# Variants of a minibinder against Stage V sporulation protein S

The target was Stage V sporulation protein S from Bacillales.

Target sequence: MLLFESYFYLALARFLKGRPFSKIAPSLGNKMAETTFALNASEKEALMGISQAIHLMSRYTFWESQCLVKAIAAMKMLERRQIESTLYLGTAKDEKGEFIAHAWLRSGPFYVTGSEGMERFTVVNKFAKRIESGM

Starting binder sequence: MRRYERQAEELIRLSERLIRESDDPMIIRVSREMLAYAKIDLRRVRRFRRRLDGGERLGEEEMRKARRIGNQLKVFELAALSLLN

The two are predicted to dock like this:
């Protein structure tokens, strides 16, 4: 059931967030690469379901599930289903001039997590999680 | 809160390293912004920690602000480390 799976991966992603970079980086994918923007109709239902499950379940966790945690959780749920994705890291200044960072996840033409406000950010790094057999 | 404090201190060190070692003007500019941010958030996190150590219960808004600081620090740390390599 997607809700239970999303809870598990949100918890896993939160613990991974606390680990050294060397433990996180391999799971993010190919640095400075992007996966296709092409729609795969067979994947659409899974993408929408995972996006909705992450959004819904993040409200019920006793910890705050922020942009990086959501992106990593969604990426792992998609990887488990052989669906490739791209994680973006970006920076911007908010309306008050404070420097902020954001992480978001895309698969095909869909922004699975973190799409709100993403257009304000300058991408400073990106990671393509590709599936060897699923090219 | 002590985790967030350590994160802010680490981001300061990473940002200073990027400023010192990079030849790319864009990376230097981003790193100076990260450094300034990290110093501000270090002070904010220390204030939250002190209030909690004093037994104060933080409100919902204050708890969200603290969590936002911690999450921002981690995203910046990941960006900084990826820029070093």
């Amino acid at each position: 059931m997607l809700l239970f799976e999303s809870y598990f991966y949100l918890a896993l992603a939160r613990f991974l967030k606390g680990r050294p970079f060397s433990k996180i980086a391999p799971s993010l994918g190919n640095k400075m690469a992007e996966t296709t923007f092409a729609l795969n109709a067979s994947e659409k239902e899974a993408l929408m379901g995972i996006s909705q499950a992450i959004h819904l379940m993040s409200r019920y966790t006793f910890w705050e599930s922020q942009c990086l945690v959501k992106a990593i959780a969604a990426m792992k749920m998609l990887e488990r289903r052989q669906i490739e994705s791209t994680l973006y890291l970006g920076t911007a200044k908010d309306e008050k001039g404070e420097f902020i960072a954001h992480a978001w996840l895309r698969s095909g033409p869909f922004y699975v997590t973190g799409s709100e406000g993403m257009e304000r950010f300058t991408v400073v790094n990106k990671f393509a999680k590709r599936i060897e057999s699923g090219m | 809160m002590r985790r967030y404090e350590r994160q802010a201190e680490e981001l300061i060190r990473l940002s200073e390293r990027l400023i010192r070692e990079s030849d790319d003007p864009m990376i230097i500019r981003v790193s100076r912004e990260m450094l300034a941010y990290a110093k501000i958030d270090l002070r904010r996190v220390r204030r939250f920690r002190r209030r909690l150590d004093g037994g104060e219960r933080l409100g919902e808004e204050e708890m969200r602000k603290a969590r936002r600081i911690g999450n921002q620090l981690k995203v910046f740390e990941l960006a900084a480390l990826s820029l070093l390599n």

All structures and changes in binding described here were computed with a model, and none was measured.

## The middle of binder helices 2 and 3

The first variant carried glutamine in place of Tyr37, in binder helix 2. Next to the starting sequence, it was predicted to bind the target far better. The tyrosine had only grazed target Phe99. Glutamine rested against that residue and hydrogen-bonded to its backbone and to target Glu98. Its flexible amide probably suited the exposed polar groups of this strand, enough to outweigh a closer approach of binder Asp41 to the similarly charged Glu98. This variant became the parent sequence.

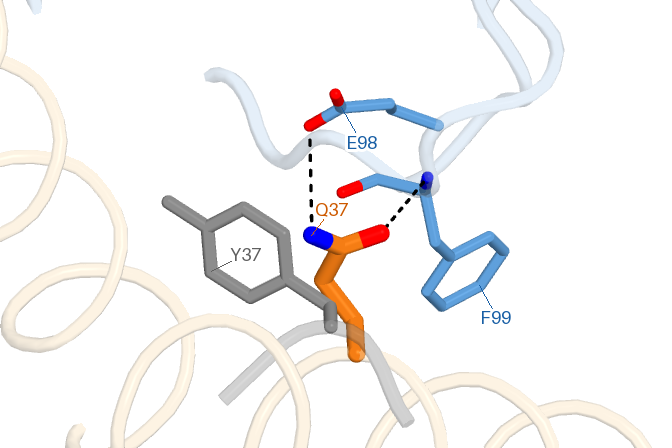
Glutamine (orange) in place of Tyr37 (gray), with target Glu98 and Phe99 in blue. Here and below, any dashes link polar atoms that lie close in one sampled model; the description keeps to bonds found in a majority of the models.

With aspartate in place of Gln72, in helix 3, predicted binding deteriorated. Glutamine had lain against target Ile100 and Ala101 and hydrogen-bonded to the Ala101 backbone, whereas the shorter aspartate hardly reached either. Binder Asn71 also lost its hydrogen bond to target Lys17. New contacts made by binder Arg67, Val75 and Phe76 apparently did not compensate, and the parent sequence was kept.

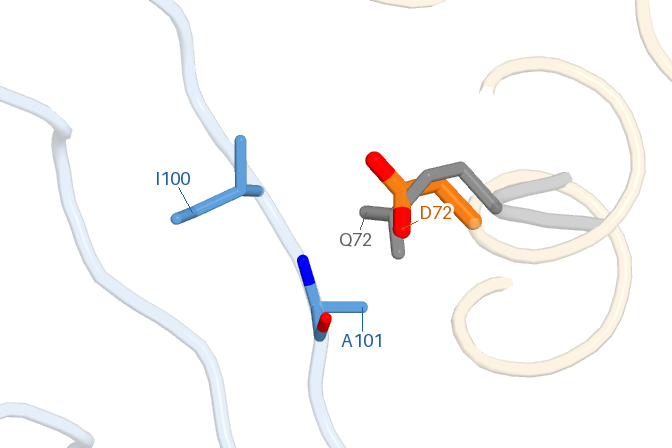
Aspartate in place of Gln72, beside target Ile100 and Ala101.

The next variant combined aspartate in place of Gln72, aspartate in place of Lys74 and arginine in place of Glu77, all in helix 3. With these changes, the binder was predicted to rank above the parent sequence. Lys74 had hydrogen-bonded to the backbone of target Lys17 and Arg19. Arg77 took over that role from a position where glutamate had made no lasting contact, while Asp74 formed a salt bridge with Lys17. In this setting Asp72 retained contact with target Ile100 and the bond to the Ala101 backbone. Elsewhere, binder Lys65 paired with target Glu98 and binder Val75 met target Leu89, although Lys17 lost its bond to binder Asn71 and lay near the like charge of binder Arg3.

The charge reversals at 74 and 77 plausibly suited this basic part of the target, but neither was tested alone. All three changes were carried forward into the parent sequence.

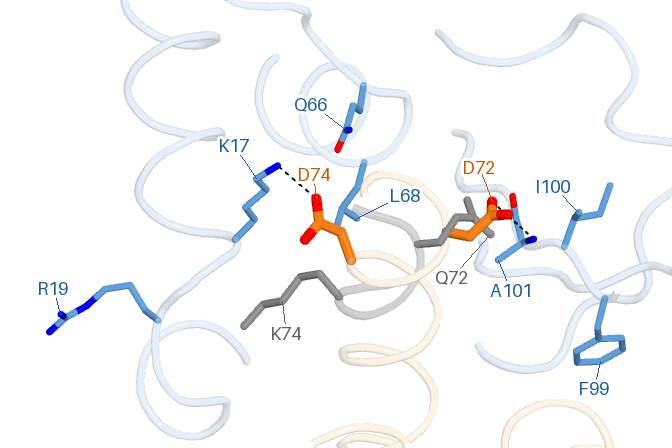
Aspartate in place of both Lys74 and Gln72, with target residues including Lys17, Arg19, Ile100 and Ala101.

## The length of helix 3 and the charged rim

Given threonine in place of Ser82, near the end of helix 3, the binder was expected to bind the target as before. Serine had sat against target Phe21 and Phe127, hydrogen-bonding to target Asn125 and, through its own backbone, to target Lys31. Threonine touched the same residues without those bonds. The packing of its extra methyl group may have balanced the loss, and the change was not retained.

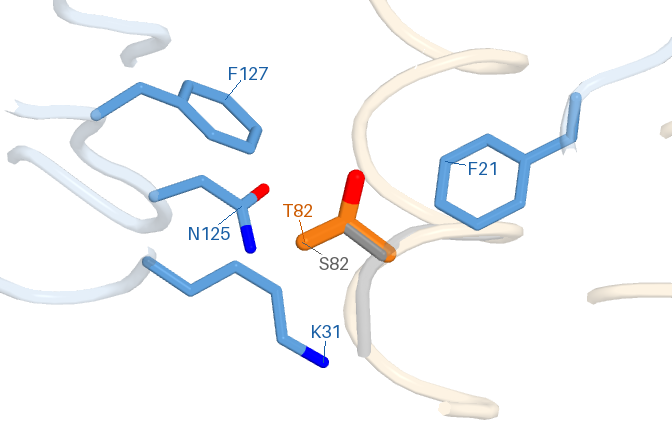
Threonine in place of Ser82, among target Phe21, Lys31, Asn125 and Phe127.

For valine in place of Phe76, in helix 3, affinity was estimated to be far lower than that of the parent sequence. The aromatic ring had spanned target Thr91, Phe99, Ile100 and Ala101, of which valine reached only Phe99. Binder Gln37 also lost its hold on target Glu98. A large nonpolar side chain seemed necessary to cover this strand surface, and perhaps to keep helix 2 in position beside it. Phe76 was kept.

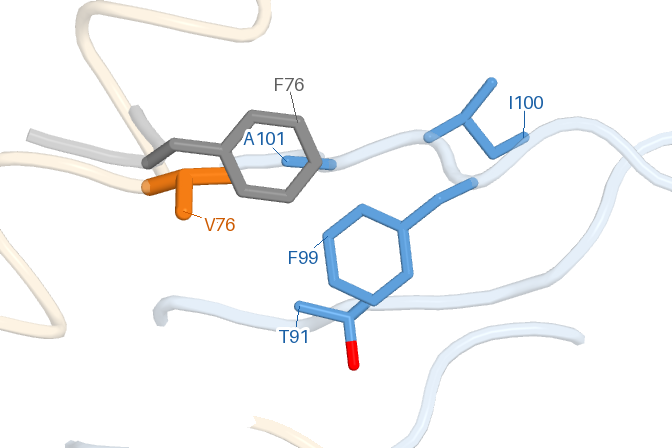
Valine in place of Phe76, facing target Thr91, Phe99, Ile100 and Ala101.

With lysine introduced in place of Arg67, earlier in helix 3, the computed affinity held steady. Arginine had leaned on target Glu64 and formed a salt bridge with it, and lysine preserved the salt bridge with less packing. Either positive side chain appeared adequate beside this acidic loop residue, and the parent sequence was unchanged.

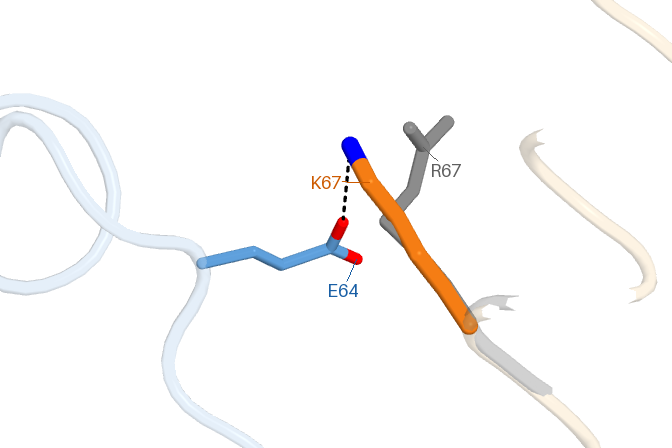
Lysine in place of Arg67, next to target Glu64.

A variant with phenylalanine in place of Arg44, in helix 2, was predicted to bind about as well as the parent sequence. The arginine's salt bridge to target Glu98 disappeared, and phenylalanine found no stable partner. That ion pair probably contributed little, as is common where water competes for charged groups. The change was not carried forward.

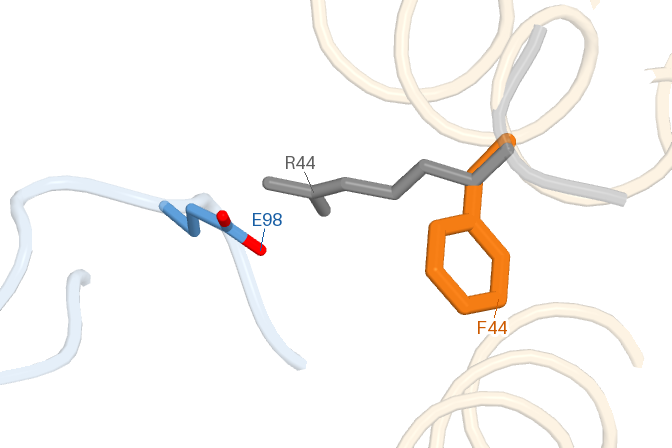
Phenylalanine in place of Arg44, with target Glu98.

## The helix 2 face and the surface around target Phe21

Lysine in place of Glu33 and tryptophan in place of Gln37, both in helix 2, were combined with tryptophan in place of Leu78 in helix 3. Predicted binding deteriorated sharply. The model could not place this variant reliably on the target, so its contacts were unknown. In the parent sequence, Glu33 paired with target Lys93, Gln37 bonded to target Glu98 and Phe99, and Leu78 nestled among target Phe21, Leu28, Leu68 and Leu89. Charge repulsion, lost hydrogen bonds and an overfilled pocket were all possible causes, but they could not be separated. None of the changes was kept.

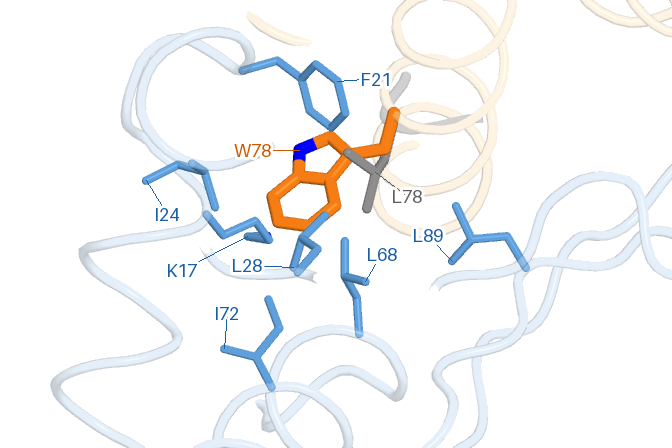
Tryptophan in place of Leu78, with target residues including Phe21, Ile24, Leu28, Leu68 and Leu89.

With glutamine in place of Ser82, the binder was predicted to rank far below the parent sequence. Glutamine kept contact with target Phe127 but gave up serine's interactions with target Phe21, Lys31 and Asn125. Neighbouring contacts shifted too: Phe21 met binder Asp74 and Arg77 and parted from binder Asn85, and Arg77 lost its bond to the backbone of target Arg19. Because threonine had shed serine's hydrogen bonds without evident cost, the length of glutamine was the likelier problem. Serine was retained.

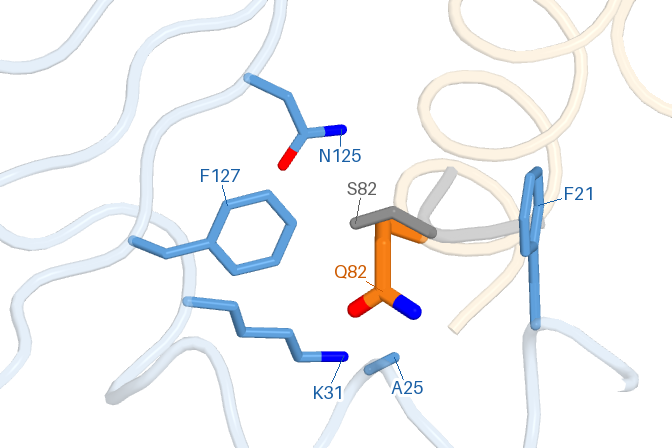
Glutamine in place of Ser82, near target Phe21, Ala25, Lys31, Asn125 and Phe127.

Once valine stood in place of Glu33, the binder was expected to hold the target more loosely. Valine still touched target Phe99 but could not replace the salt bridge to target Lys93. Binder Val30 and Met34 also came away from Phe99, and binder Gln37 lost its hydrogen bond to target Glu98. This suggested that the ion pair helped to seat the whole face of helix 2, and Glu33 stayed.

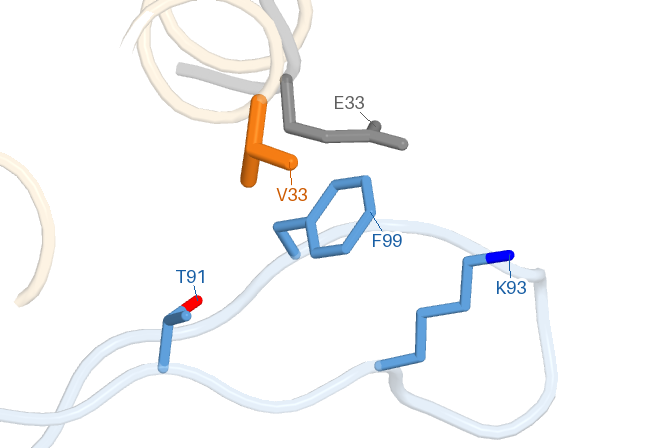
Valine in place of Glu33, alongside target Thr91, Lys93 and Phe99.

Another variant had leucine in place of Tyr4, glutamate in place of Asp53 and glutamate in place of Lys65, in helices 1, 2 and 3 respectively. Its affinity was estimated to be close to that of the parent sequence. Positions 4 and 53 had no persistent contact with the target before or after. The change at 65 removed a salt bridge to target Glu98, again suggesting that ion pairs to this residue mattered little. The variant was set aside.

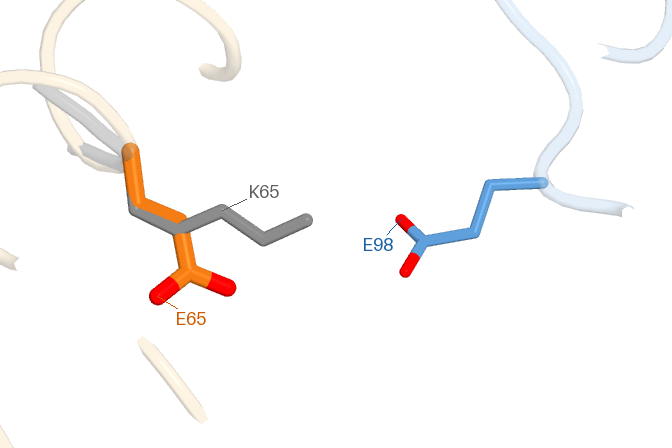
Glutamate in place of Lys65, with target Glu98.

With isoleucine introduced in place of Val30, in helix 2, the modelled affinity stayed level. Both side chains lay against target Phe99 and Val124, and binder Leu83 gained a contact with Val124. The site appeared to accept a slightly larger branched side chain without profiting from it, and Val30 remained.

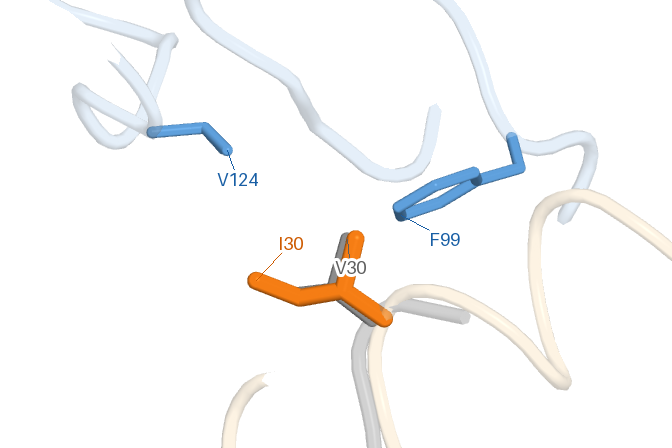
Isoleucine in place of Val30, beside target Phe99 and Val124.

Next to the parent sequence, a variant with phenylalanine in place of Leu78 was predicted to bind worse. The ring kept leucine's contacts with target Phe21, Leu28, Leu68 and Leu89 and also reached target Ile24. Along helix 3, however, binder Lys65, Val75 and Arg77 lost their respective interactions with target Glu98, Leu89 and the Arg19 backbone. The rigid, bulkier ring may have fitted this hydrophobic pocket only by displacing the helix. Leucine was kept.

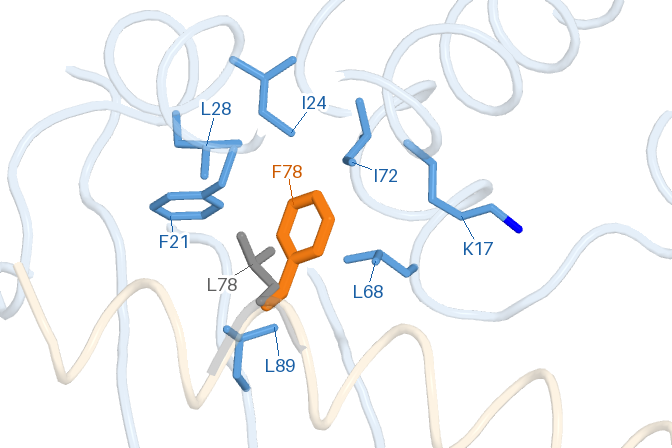
Phenylalanine in place of Leu78, among target residues including Phe21, Ile24, Leu28, Leu68 and Leu89.

## Helix 3 from the rim to the C-terminus

Predicted binding remained comparable with leucine in place of Lys65. The salt bridge to target Glu98 was lost and leucine did not engage the target, while binder Arg68 formed a new salt bridge with target Asp94. That pair may have compensated, although the earlier glutamate at 65 had been tolerated without it. The parent sequence stood.

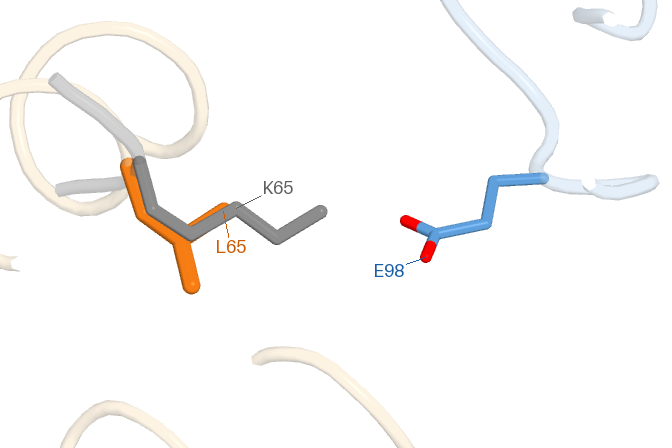
Leucine in place of Lys65, with target Glu98.

With methionine in place of Leu78, the binder was expected to rank alongside the parent sequence. Methionine maintained contact with target Phe21, Leu68 and Leu89 and exchanged target Leu28 for Ile24. Being flexible and similar to leucine in volume, it probably adapted to the pocket more readily than phenylalanine had. It was not carried forward.

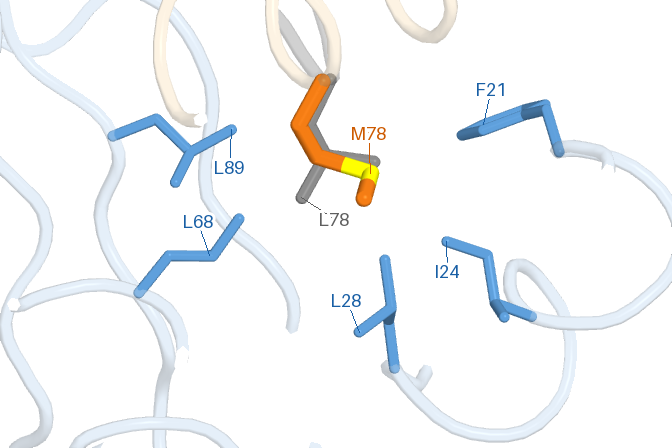
Methionine in place of Leu78, among target Phe21, Ile24, Leu28, Leu68 and Leu89.

When glutamate in place of Lys65 was the only change, the binder was modelled to bind the target as before. The salt bridge to target Glu98 again vanished, and glutamate made no regular contact of its own. Tolerance of a reversed charge, now seen in isolation, indicated that position 65 carried little of the interface. Lysine was left in place.

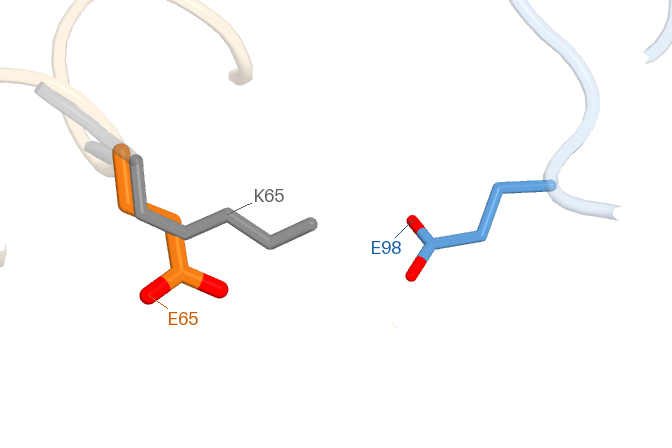
Glutamate in place of Lys65, shown relative to target Glu98.

Isoleucine in place of Asn71, serine in place of Leu78 and glutamate in place of Ala79 were introduced together in helix 3. The variant's affinity was estimated to be far lower than that of the parent sequence, and no dependable bound arrangement emerged. In the parent sequence, Asn71 touched target Gln66 and hydrogen-bonded to the backbone of target Cys67, Leu78 filled the hydrophobic pocket, and Ala79 lay just within reach of target Leu89, Val124 and Asn125. Isoleucine would forfeit the hydrogen bond, serine would leave the pocket largely empty, and glutamate would bring a charge to a mostly nonpolar surface. Any of these could have contributed, and none was kept.

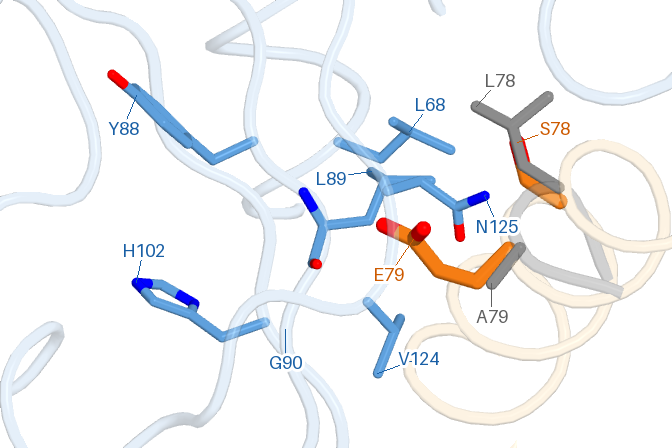
Serine in place of Leu78 and glutamate in place of Ala79, laid onto the pose of the parent sequence, with target residues including Leu68, Leu89, Val124 and Asn125.

With tryptophan introduced in place of Leu83, at the end of helix 3, the predicted affinity rose. Leucine had rested on target Asn125, whereas tryptophan lay against target Val124. Binder Arg77 gained contact with target Gly18, and binder Leu78 with target Ile24, while binder Val30 left Val124 and binder Phe76 left target Thr91. The broad indole ring probably covered the nonpolar valine well and may have settled helix 3 more closely on the target. This variant became the parent sequence.

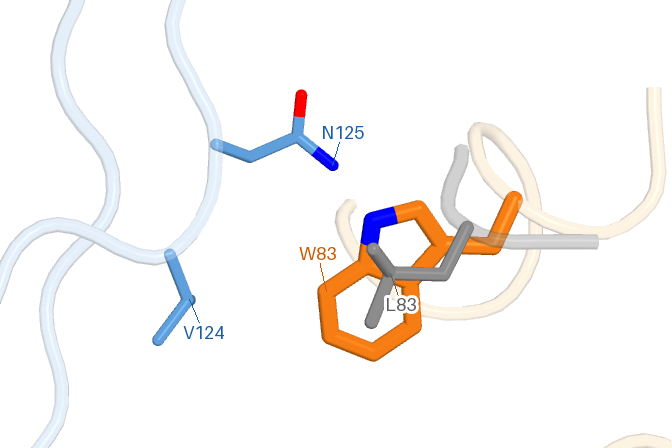
Tryptophan in place of Leu83, beside target Val124 and Asn125.

A further variant carried isoleucine in place of Glu33, glutamate in place of Asp72 and glycine in place of Ser82. Next to the parent sequence, it was predicted to bind far worse. Ile33 touched target Phe99 but lacked the salt bridge to target Lys93, and binder Val30, Met34 and Gln37 lost the same contacts as with valine at 33. Glu72 lay against target Ala101 but lost the bond to its backbone and the contact with target Ile100. Gly82 lost target Phe21 and only skimmed target Lys31, Asn125 and Phe127; glycine also tends to destabilize helices. The loss could not be assigned to any one change, and the variant was not adopted.

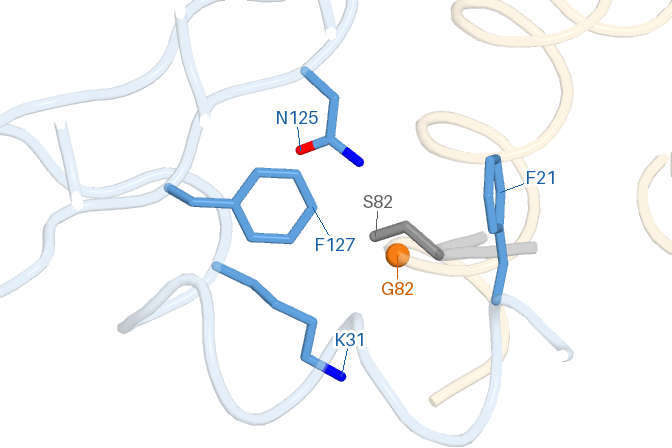
Glycine in place of Ser82, near target Phe21, Lys31, Asn125 and Phe127.

## The interface as a whole

The highest-ranked design differed from the start by Gln37, Asp72, Asp74, Arg77 and Trp83. It was predicted to bind far better than the starting sequence, and its interface was modelled with confidence.

Highest-ranked binder sequence: MRRYERQAEELIRLSERLIRESDDPMIIRVSREMLAQAKIDLRRVRRFRRRLDGGERLGEEEMRKARRIGNDLDVFRLAALSWLN

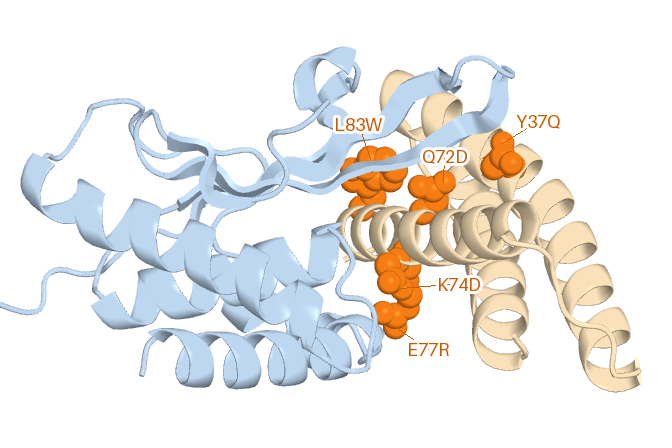
The whole complex, with the target in pale blue, the binder in pale orange and the side chains that differ from the start as orange spheres.

Along the target strand from Glu98 to Ala101, the predictions favored a large aromatic side chain at binder position 76, a hydrogen-bonding glutamine at 37, and a glutamate at 33 to pair with target Lys93. In the pocket lined by target Phe21, Leu28, Leu68 and Leu89, they favored a medium-sized, non-aromatic hydrophobic residue at 78, either leucine or methionine. Nearby, they preferred a small serine or threonine at 82 and tryptophan at 83 against target Val124. Aspartate at 74 and arginine at 77, facing target Lys17 and the adjoining backbone, were supported only as a set with aspartate at 72, which was unfavorable alone.

The single changes that the predictions argued against were shrinking Phe76 to valine, lengthening Ser82 to glutamine, placing phenylalanine at 78 and exchanging the charge of Glu33 for valine. Combinations containing tryptophan or serine at 78, or glycine at 82, also fared poorly. Binder positions 44 and 65 could each give up a salt bridge to target Glu98 at little predicted cost, and positions 30 and 67 accepted conservative replacements.